A helical minibinder for Terriglobus RimM

A binder at this site on Terriglobus RimM, a ribosome maturation factor, faces a chemically mixed surface. Nonpolar side chains on strands, loops and a helix lie close to acidic groups and exposed backbone. Covering the nonpolar parts can favor binding, but any polar group covered along with them needs a partner to replace the water it loses. All structures and effects described here are computed, by modelling each complex and comparing the interfaces, and none is measured.

Target sequence: MTQNSKEWVTLARVVRPQGRRGEVLCDLFTDFPDQFKDRPEVSLLTPGGLRTDGFVEDHWMPVGRSAGRIVLKLRGSESIQEAEDLGKSEVQIAADERVALDDQTYYVNDLIGCVLTDGETEIGTVDDMHFPQDPQGKRIETAAAIFVVTRANGDEVMIPFANDFVAKIDITAKRIEMQLPHGLVDMNG

Starting binder: HHYTEREIARMIIETLAEVIVDQLIVLKNMIEEGGAKDDKYIPKLKKAIRNSAKVLLKYLEEEAKQ

Computed backbone of the complex, before any changes:
Amino acid sequence: MTQNSKEWVTLARVVRPQGRRGEVLCDLFTDFPDQFKDRPEVSLLTPGGLRTDGFVEDHWMPVGRSAGRIVLKLRGSESIQEAEDLGKSEVQIAADERVALDDQTYYVNDLIGCVLTDGETEIGTVDDMHFPQDPQGKRIETAAAIFVVTRANGDEVMIPFANDFVAKIDITAKRIEMQLPHGLVDMNG
Amino acid sequence: HHYTEREIARMIIETLAEVIVDQLIVLKNMIEEGGAKDDKYIPKLKKAIRNSAKVLLKYLEEEAKQ
């Protein structure tokens, strides 16, 4: 039995309805709000503890006295009453489903299976990730994940996924281009 | 922006220091948790840490000559 319970990261918390078409004004708890555009699937936790699947259809950032907050349009919230029913819900993601890098966040499942290169040299395929955890077992969000990369010969190497070592991530092509210091990975011919 | 070779080396030193800390945290996590899956990765992570330390040492020694 693993010692880790599933951890959730709160990205936003619903404050009140916005407008008449089901949008909600939220307090924002992520530095990366553009993630809702690229990865709209979220988990909704009601104040009563009920968890349901959610989907962010659109978002925008208010100005003025609401600056620092976010407006979300969630699927299924189409009226003022439905937006009111979302009150105080938390919009969350699973901590182990996302990897933050610079101002981008990626799903773990999108990174698994990518071919990882160092410049033009193929290292292998990403099969797993390990995330540094603090003494309470909480993922340290600012720390680099460690990728398990399987080479063509079947060997597994562990590659630190540090921001400064990443040149490009192309989820559509399933490719991750690194720029690693010479000697960091043994590349036995 | 254009970086000099010294500026690049300094950035690599800083990044490797942070990387080694993160690698060590994961190693500690694996040792303390003791799961069977993690046991197979401990030697591989130790090798990765050795490689990171060797690269860092190379850069630190070169910096000291300047």

The binder has 66 residues and meets the target with two helices. Each variant is built on, and compared with, the best design so far, called the parent sequence. Substitutions are always in the binder.

The variant with K37Q, L45K and N51M ranks far lower than the parent sequence. In the parent's second helix, K37 forms a salt bridge with target D128, L45 rests against target M158, and N51 meets target L184. The variant cannot be placed reliably, so its contacts are unknown. Removing a charge pair while putting lysine beside a nonpolar methionine could plausibly explain the loss.

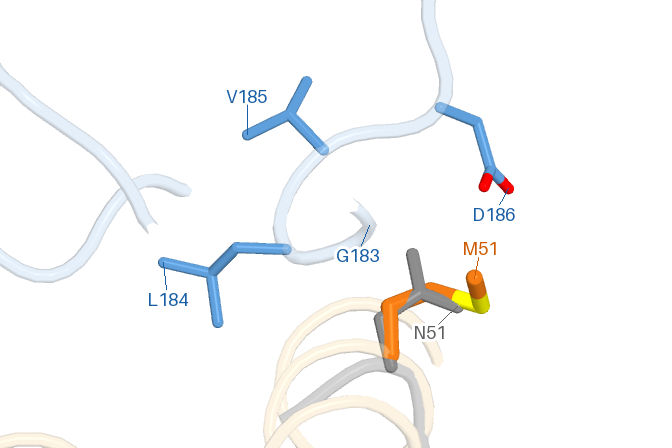
N51M overlaid on the parent's pose near target L184 and D186, with the old side chain gray, the new one orange and target residues blue. The close-ups each come from a single predicted structure, whose polar contacts are dashed; the text counts only contacts that most of the models share.

Pairing D22G with L45K is predicted to diminish binding sharply, again leaving no trustworthy model of the complex. Binder D22, in the first helix, normally touches target A143 and hydrogen-bonds to the backbone of A144. Glycine gives up that side chain and tends to weaken helices. L45K recurs here, which casts suspicion on it without isolating it.

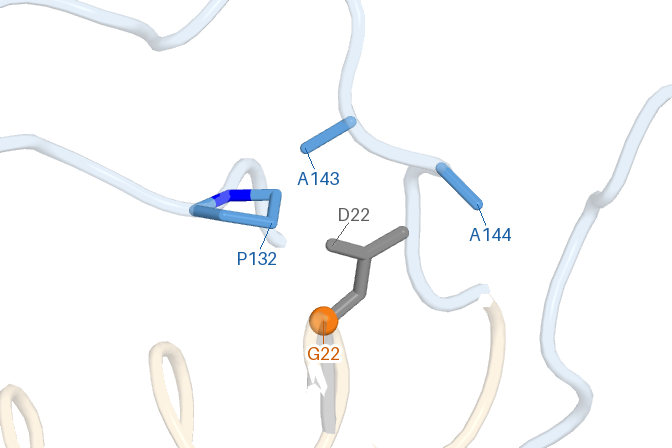
D22G overlaid on the parent's pose beside target P132, A143 and A144.

Q23M with I25K leaves the ranking about level. Methionine settles against target I146 and P160, which glutamine only grazed, and lysine keeps the isoleucine's contacts with target P132 and I140, presumably through its carbon chain. Elsewhere, binder D22 gains target P132 and V26 trades target I146 for H130, while N29 loses its backbone hydrogen bond and N51 leaves target L184. Gains and losses may cancel, and the parent is retained.

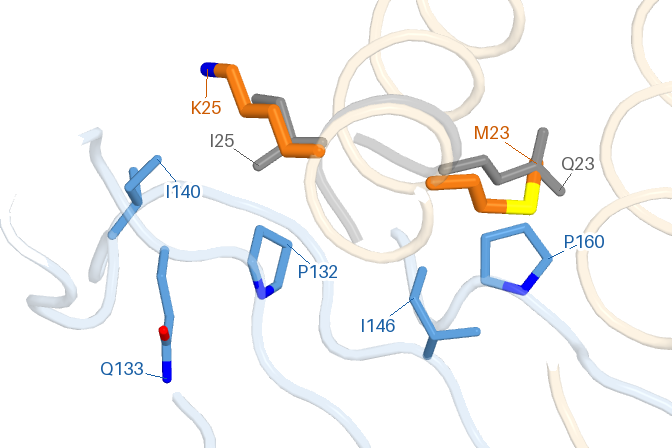
I25K and Q23M with target P132, I140, I146 and P160.

A large drop in rank follows N29I, Y41N and V55H. In the parent, N29 hydrogen-bonds to the backbone of target Q133, Y41 spans target H130, V148 and M158, and V55 lies against target G183. Isoleucine cannot make that bond, asparagine offers little nonpolar surface, and histidine may fit poorly so near the target's backbone. With no dependable pose, these remain possibilities.

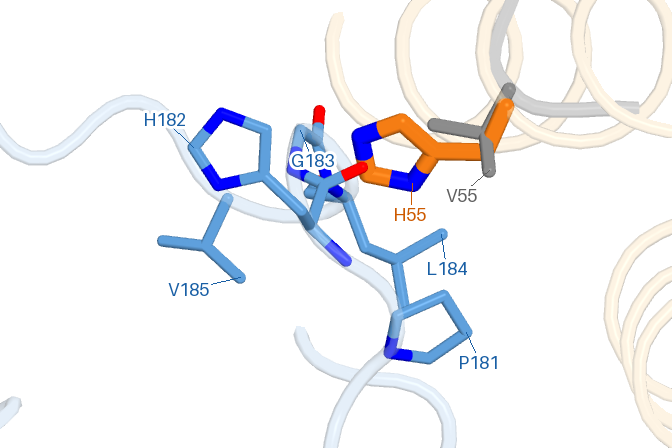
V55H overlaid on the parent's pose near target H182, G183 and L184.

Together, V19D, D39T and L60I rank lower. Binder V19 sits against target P160 and F165, whereas aspartate keeps only P160, and binder Y41 also loses target M158. Positions 39 and 60 make no consistent target contact before or after. The likeliest cost is therefore a carboxylate shedding water beside nonpolar rings that offer it no partner.

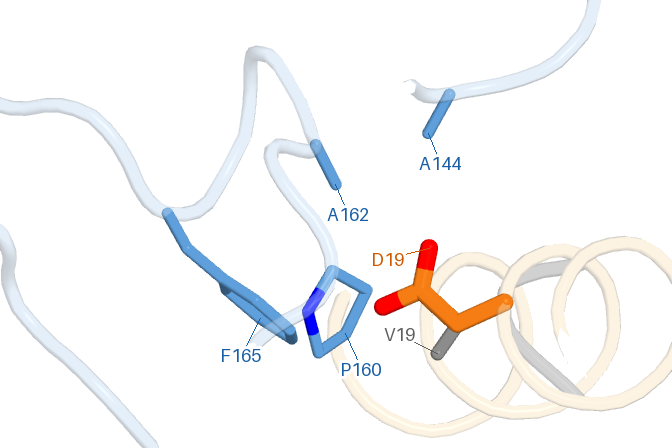
V19D beside target P160, A162 and F165.

I12V, L16Y and Q23E are predicted to diminish binding greatly, and the binder's position becomes uncertain. The parent's L16 leans on target F165, while I12 skims target P181 and Q23 skims I146 and P160. Tyrosine may be too bulky beside F165, and glutamate would bring another charge to a nonpolar patch.

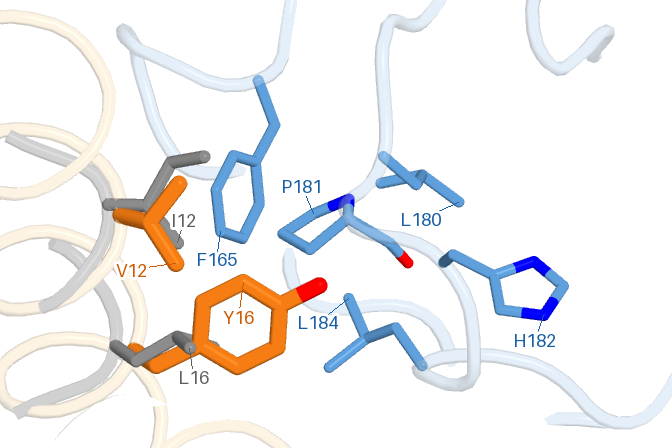
L16Y and I12V overlaid on the parent's pose near target F165, P181 and L184.

The combination of K44R, A48V and V55Q ranks much lower. In the parent, K44 lies along target E156 and M158, A48 also touches M158, and V55 meets target G183. No convincing complex emerges. Arginine preserves the charge, but valine adds branching where only a methyl group stood, and glutamine is longer and more polar than the valine it replaces, so a poorer fit is conceivable.

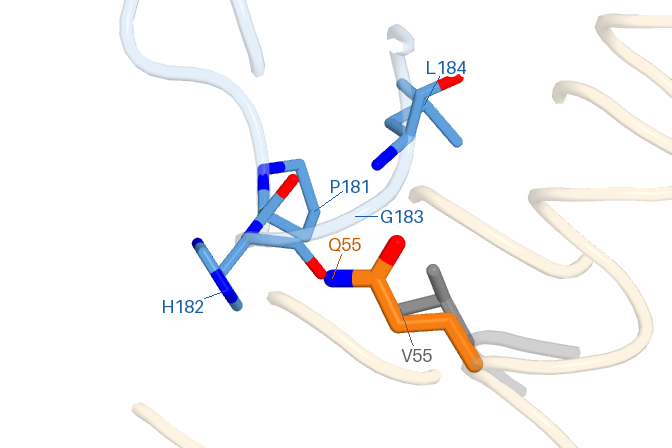
V55Q overlaid on the parent's pose near target P181, G183 and L184.

With L16I, D38F and K58F, predicted binding is essentially unchanged. Isoleucine preserves the contact with target F165, suggesting that a similar aliphatic side chain can serve here. Binder F38 only brushes target H130, as aspartate did, and F58 loses the lysine's faint contact with target H182. Although binder V55 picks up target L184, neither new ring finds much to cover, and the parent stays.

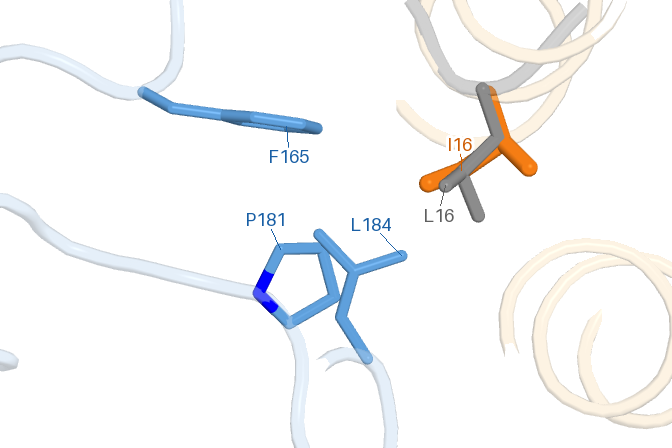
L16I with target F165, P181 and L184.

The variant carrying N29V, K40A and K44R ranks lower. Valine loses the hydrogen bond to target Q133 and hardly reaches that residue, and alanine drops the marginal contact of K40 with target E156. R44 forms a salt bridge to E156 but leaves target M158. Binder D22 gains target P132, while V19 and I25 lose F165 and I140, respectively. The new charge pair apparently cannot offset these losses.

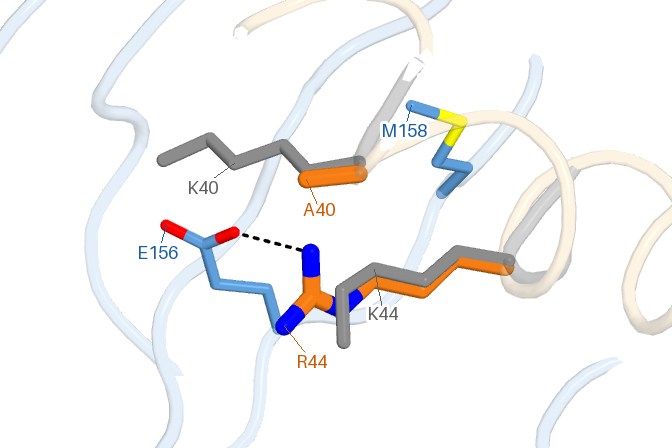
K44R and K40A beside target E156 and M158.

Predicted binding falls steeply with L45G and K47E, and no reliable arrangement is found. Glycine removes the leucine that covers target M158, and glutamate turns the salt bridge with target D186 into a potential repulsion. Either could be costly. Neither lysine nor glycine supplies leucine's branched nonpolar surface, which may be the common thread at position 45.

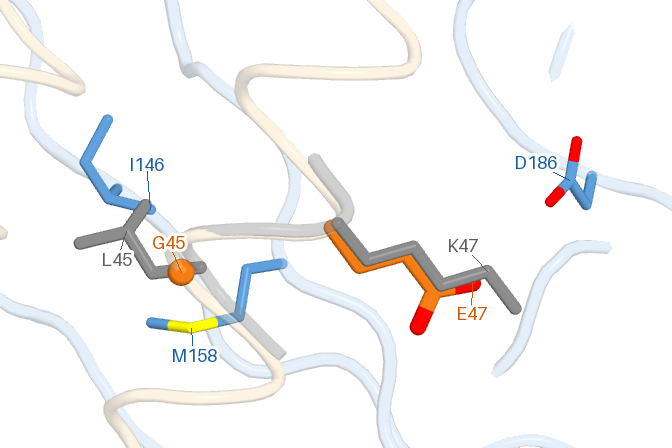
K47E and L45G overlaid on the parent's pose near target I146, M158 and D186.

L16R, I25Q and V55S rank far below the parent sequence. The replaced side chains cover, respectively, target F165, the P132 and I140 pair, and G183. All become more polar, so weaker nonpolar packing is a reasonable inference, though the model is too uncertain to show which site suffers.

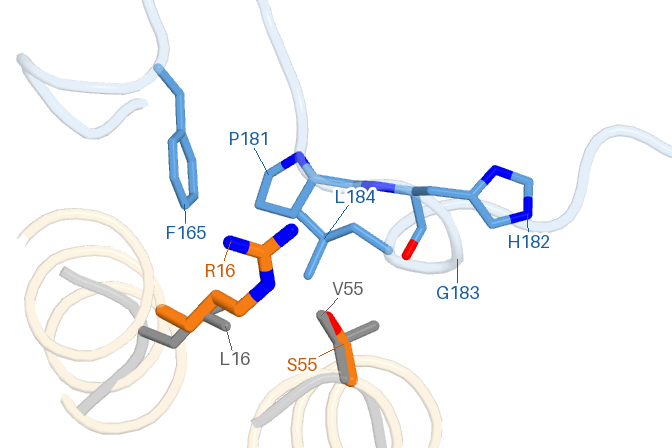
L16R and V55S overlaid on the parent's pose near target F165, P181 and G183.

N29Q with K40R is predicted to boost binding. Glutamine, one carbon longer than asparagine, keeps the hydrogen bond to the backbone of target Q133, adds one to the backbone of F131, and touches P132. Arginine forms a salt bridge with target E156, which lysine scarcely reached. Binder V26 gains target H130, while I25 loses I140. Extra reach seems useful at both positions, though their shares cannot be separated. This variant becomes the parent sequence.

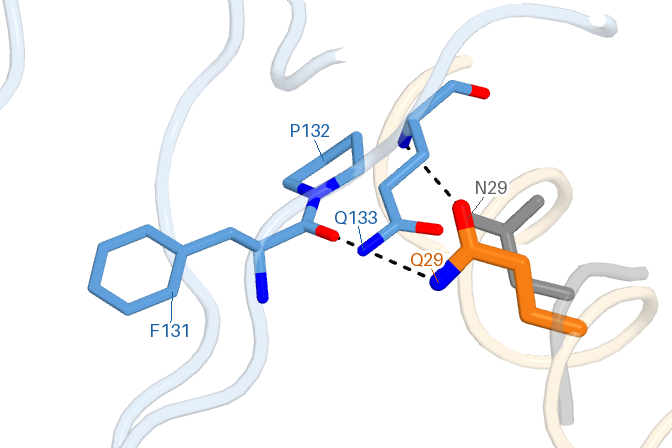
N29Q with target F131, P132 and Q133.

Against this new parent, K44V, S52N and V55L rank far lower and yield no credible pose. Valine lacks the length and charge that K44 brings to target E156 and M158. The other substitutions enlarge S52, which just reaches target L184, and V55, beside target G183. Because leucine is still nonpolar, shape may matter at position 55 as well as polarity.

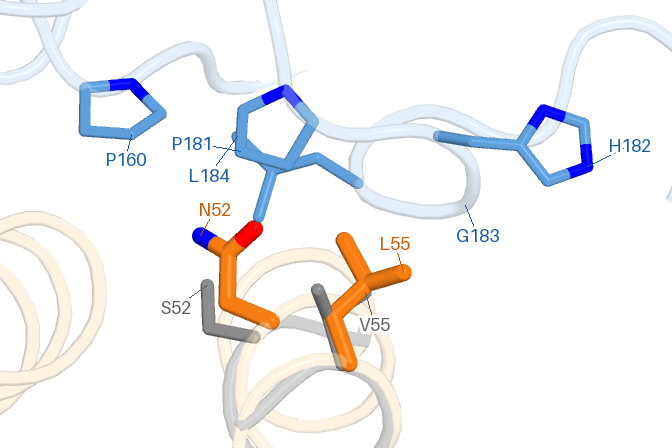
V55L and S52N overlaid on the parent's pose near target P181, G183 and L184.

I12T and V19S together are predicted to diminish binding severely. In this parent, I12 touches target P181 and V19 contacts target P160 and F165. The variant's placement is unresolved, but serine, like the earlier aspartate, would put a polar group against those rings, while threonine at least keeps isoleucine's branching.

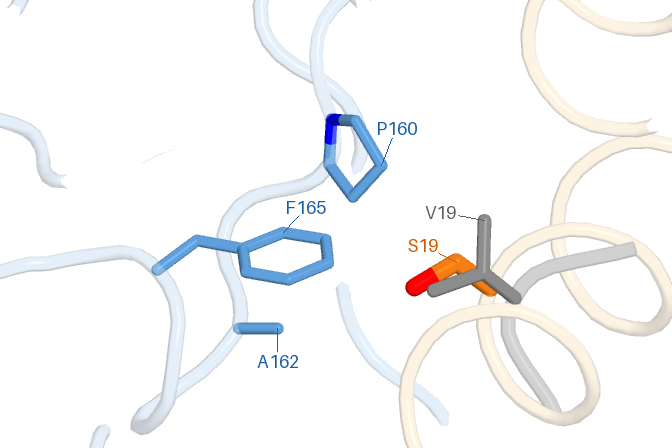
V19S with target P160, A162 and F165.

Combining I12T with L24K and Y41L raises the rank. Threonine still touches target P181, and position 24 has no persistent target contact as leucine or lysine. L41 retains target V148 but gives up the tyrosine's contacts with H130 and M158, so the contacts do not explain the gain. The result does suggest that V19S was the main liability in the preceding variant. All three substitutions are carried forward.

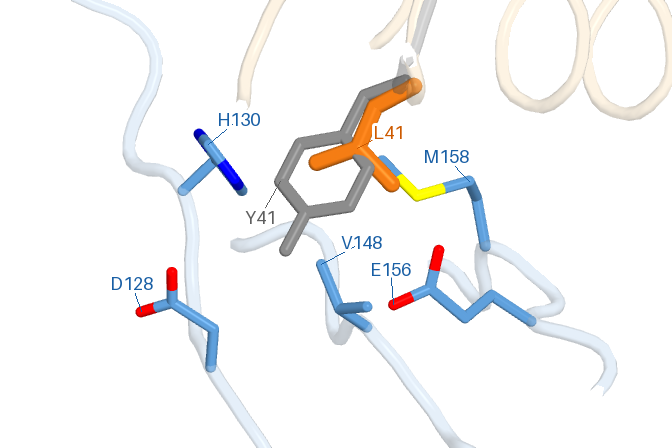
Y41L among target H130, V148 and M158.

The variant with Y3P and V19S ranks much lower. Position 3, in a binder loop, stays clear of the target, and serine touches target P160 just as this parent's valine does. Elsewhere, binder Q29 loses target P132 and its hydrogen bond to F131, and N51 loses target L184, although Q23 gains target I146 and L41 gains E156. Serine may subtly alter how the helix seats, but an indirect effect of proline is not excluded.

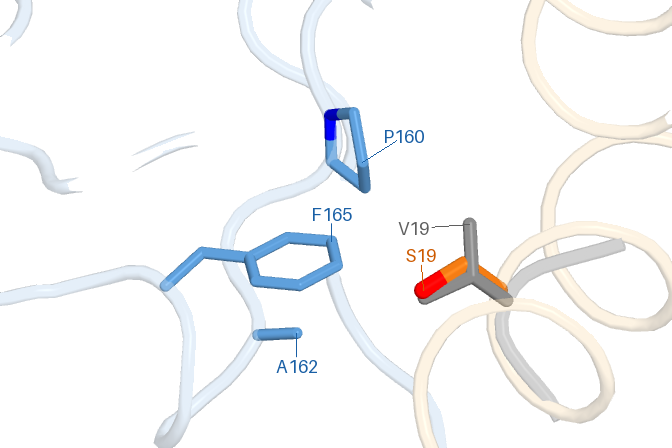
V19S beside target P160, A162 and F165.

E5P, Q23M and S52A are predicted to boost binding, and all are kept. Methionine again turns glancing contacts with target I146 and P160 into fuller packing. P5, early in the first helix, is away from the target like the glutamate before it, and A52 only skims target L184, as serine did. Binder V19 regains target F165, and A48 regains M158. Better nonpolar coverage is a plausible cause, but Q23M brought no net gain alongside I25K and cannot take sole credit.

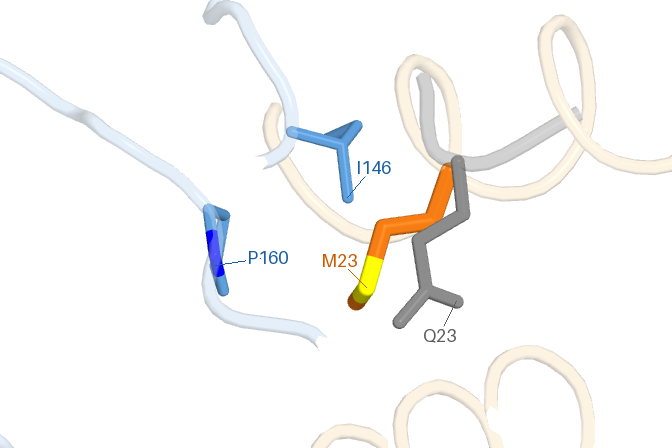
Q23M with target I146 and P160.

This variant is the best overall and ranks far higher than the starting binder, with a confidently modelled interface. It carries E5P, I12T, Q23M, L24K, N29Q, K40R, Y41L and S52A.

Final binder: HHYTPREIARMTIETLAEVIVDMKIVLKQMIEEGGAKDDRLIPKLKKAIRNAAKVLLKYLEEEAKQ

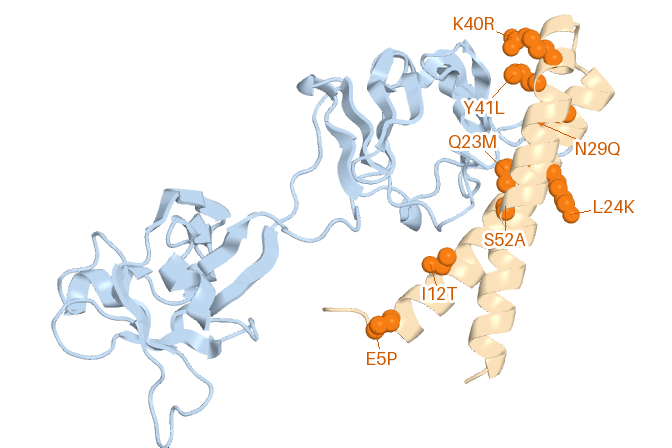
The final complex, with the target pale blue, the binder pale orange and side chains that differ from the start as orange spheres.

The predictions favor an aliphatic center with polar partners around it. On the binder's first helix, that means leucine or isoleucine at 16 against target F165, valine at 19 against P160 and F165, methionine at 23 over I146 and P160, and V26 by H130, P132 and I146. On the second helix, L41 covers target V148, L45 and the small A48 meet M158, and V55 lies against G183.

Around that center, the favored design uses binder T15 to hydrogen-bond to target D164, and D22 and Q29 to reach the backbone of A144 and of F131 and Q133, respectively. Positive side chains at binder positions 37, 40 and 47 pair with target D128, E156 and D186, with K44 also beside E156.

The predictions argue against polar residues at binder position 19, lysine or glycine at 45, tyrosine or arginine at 16, aliphatic residues at 29, and replacing V55. Every such warning comes from variants with several substitutions, so the repeated patterns at 19, 45 and 55 deserve the most weight.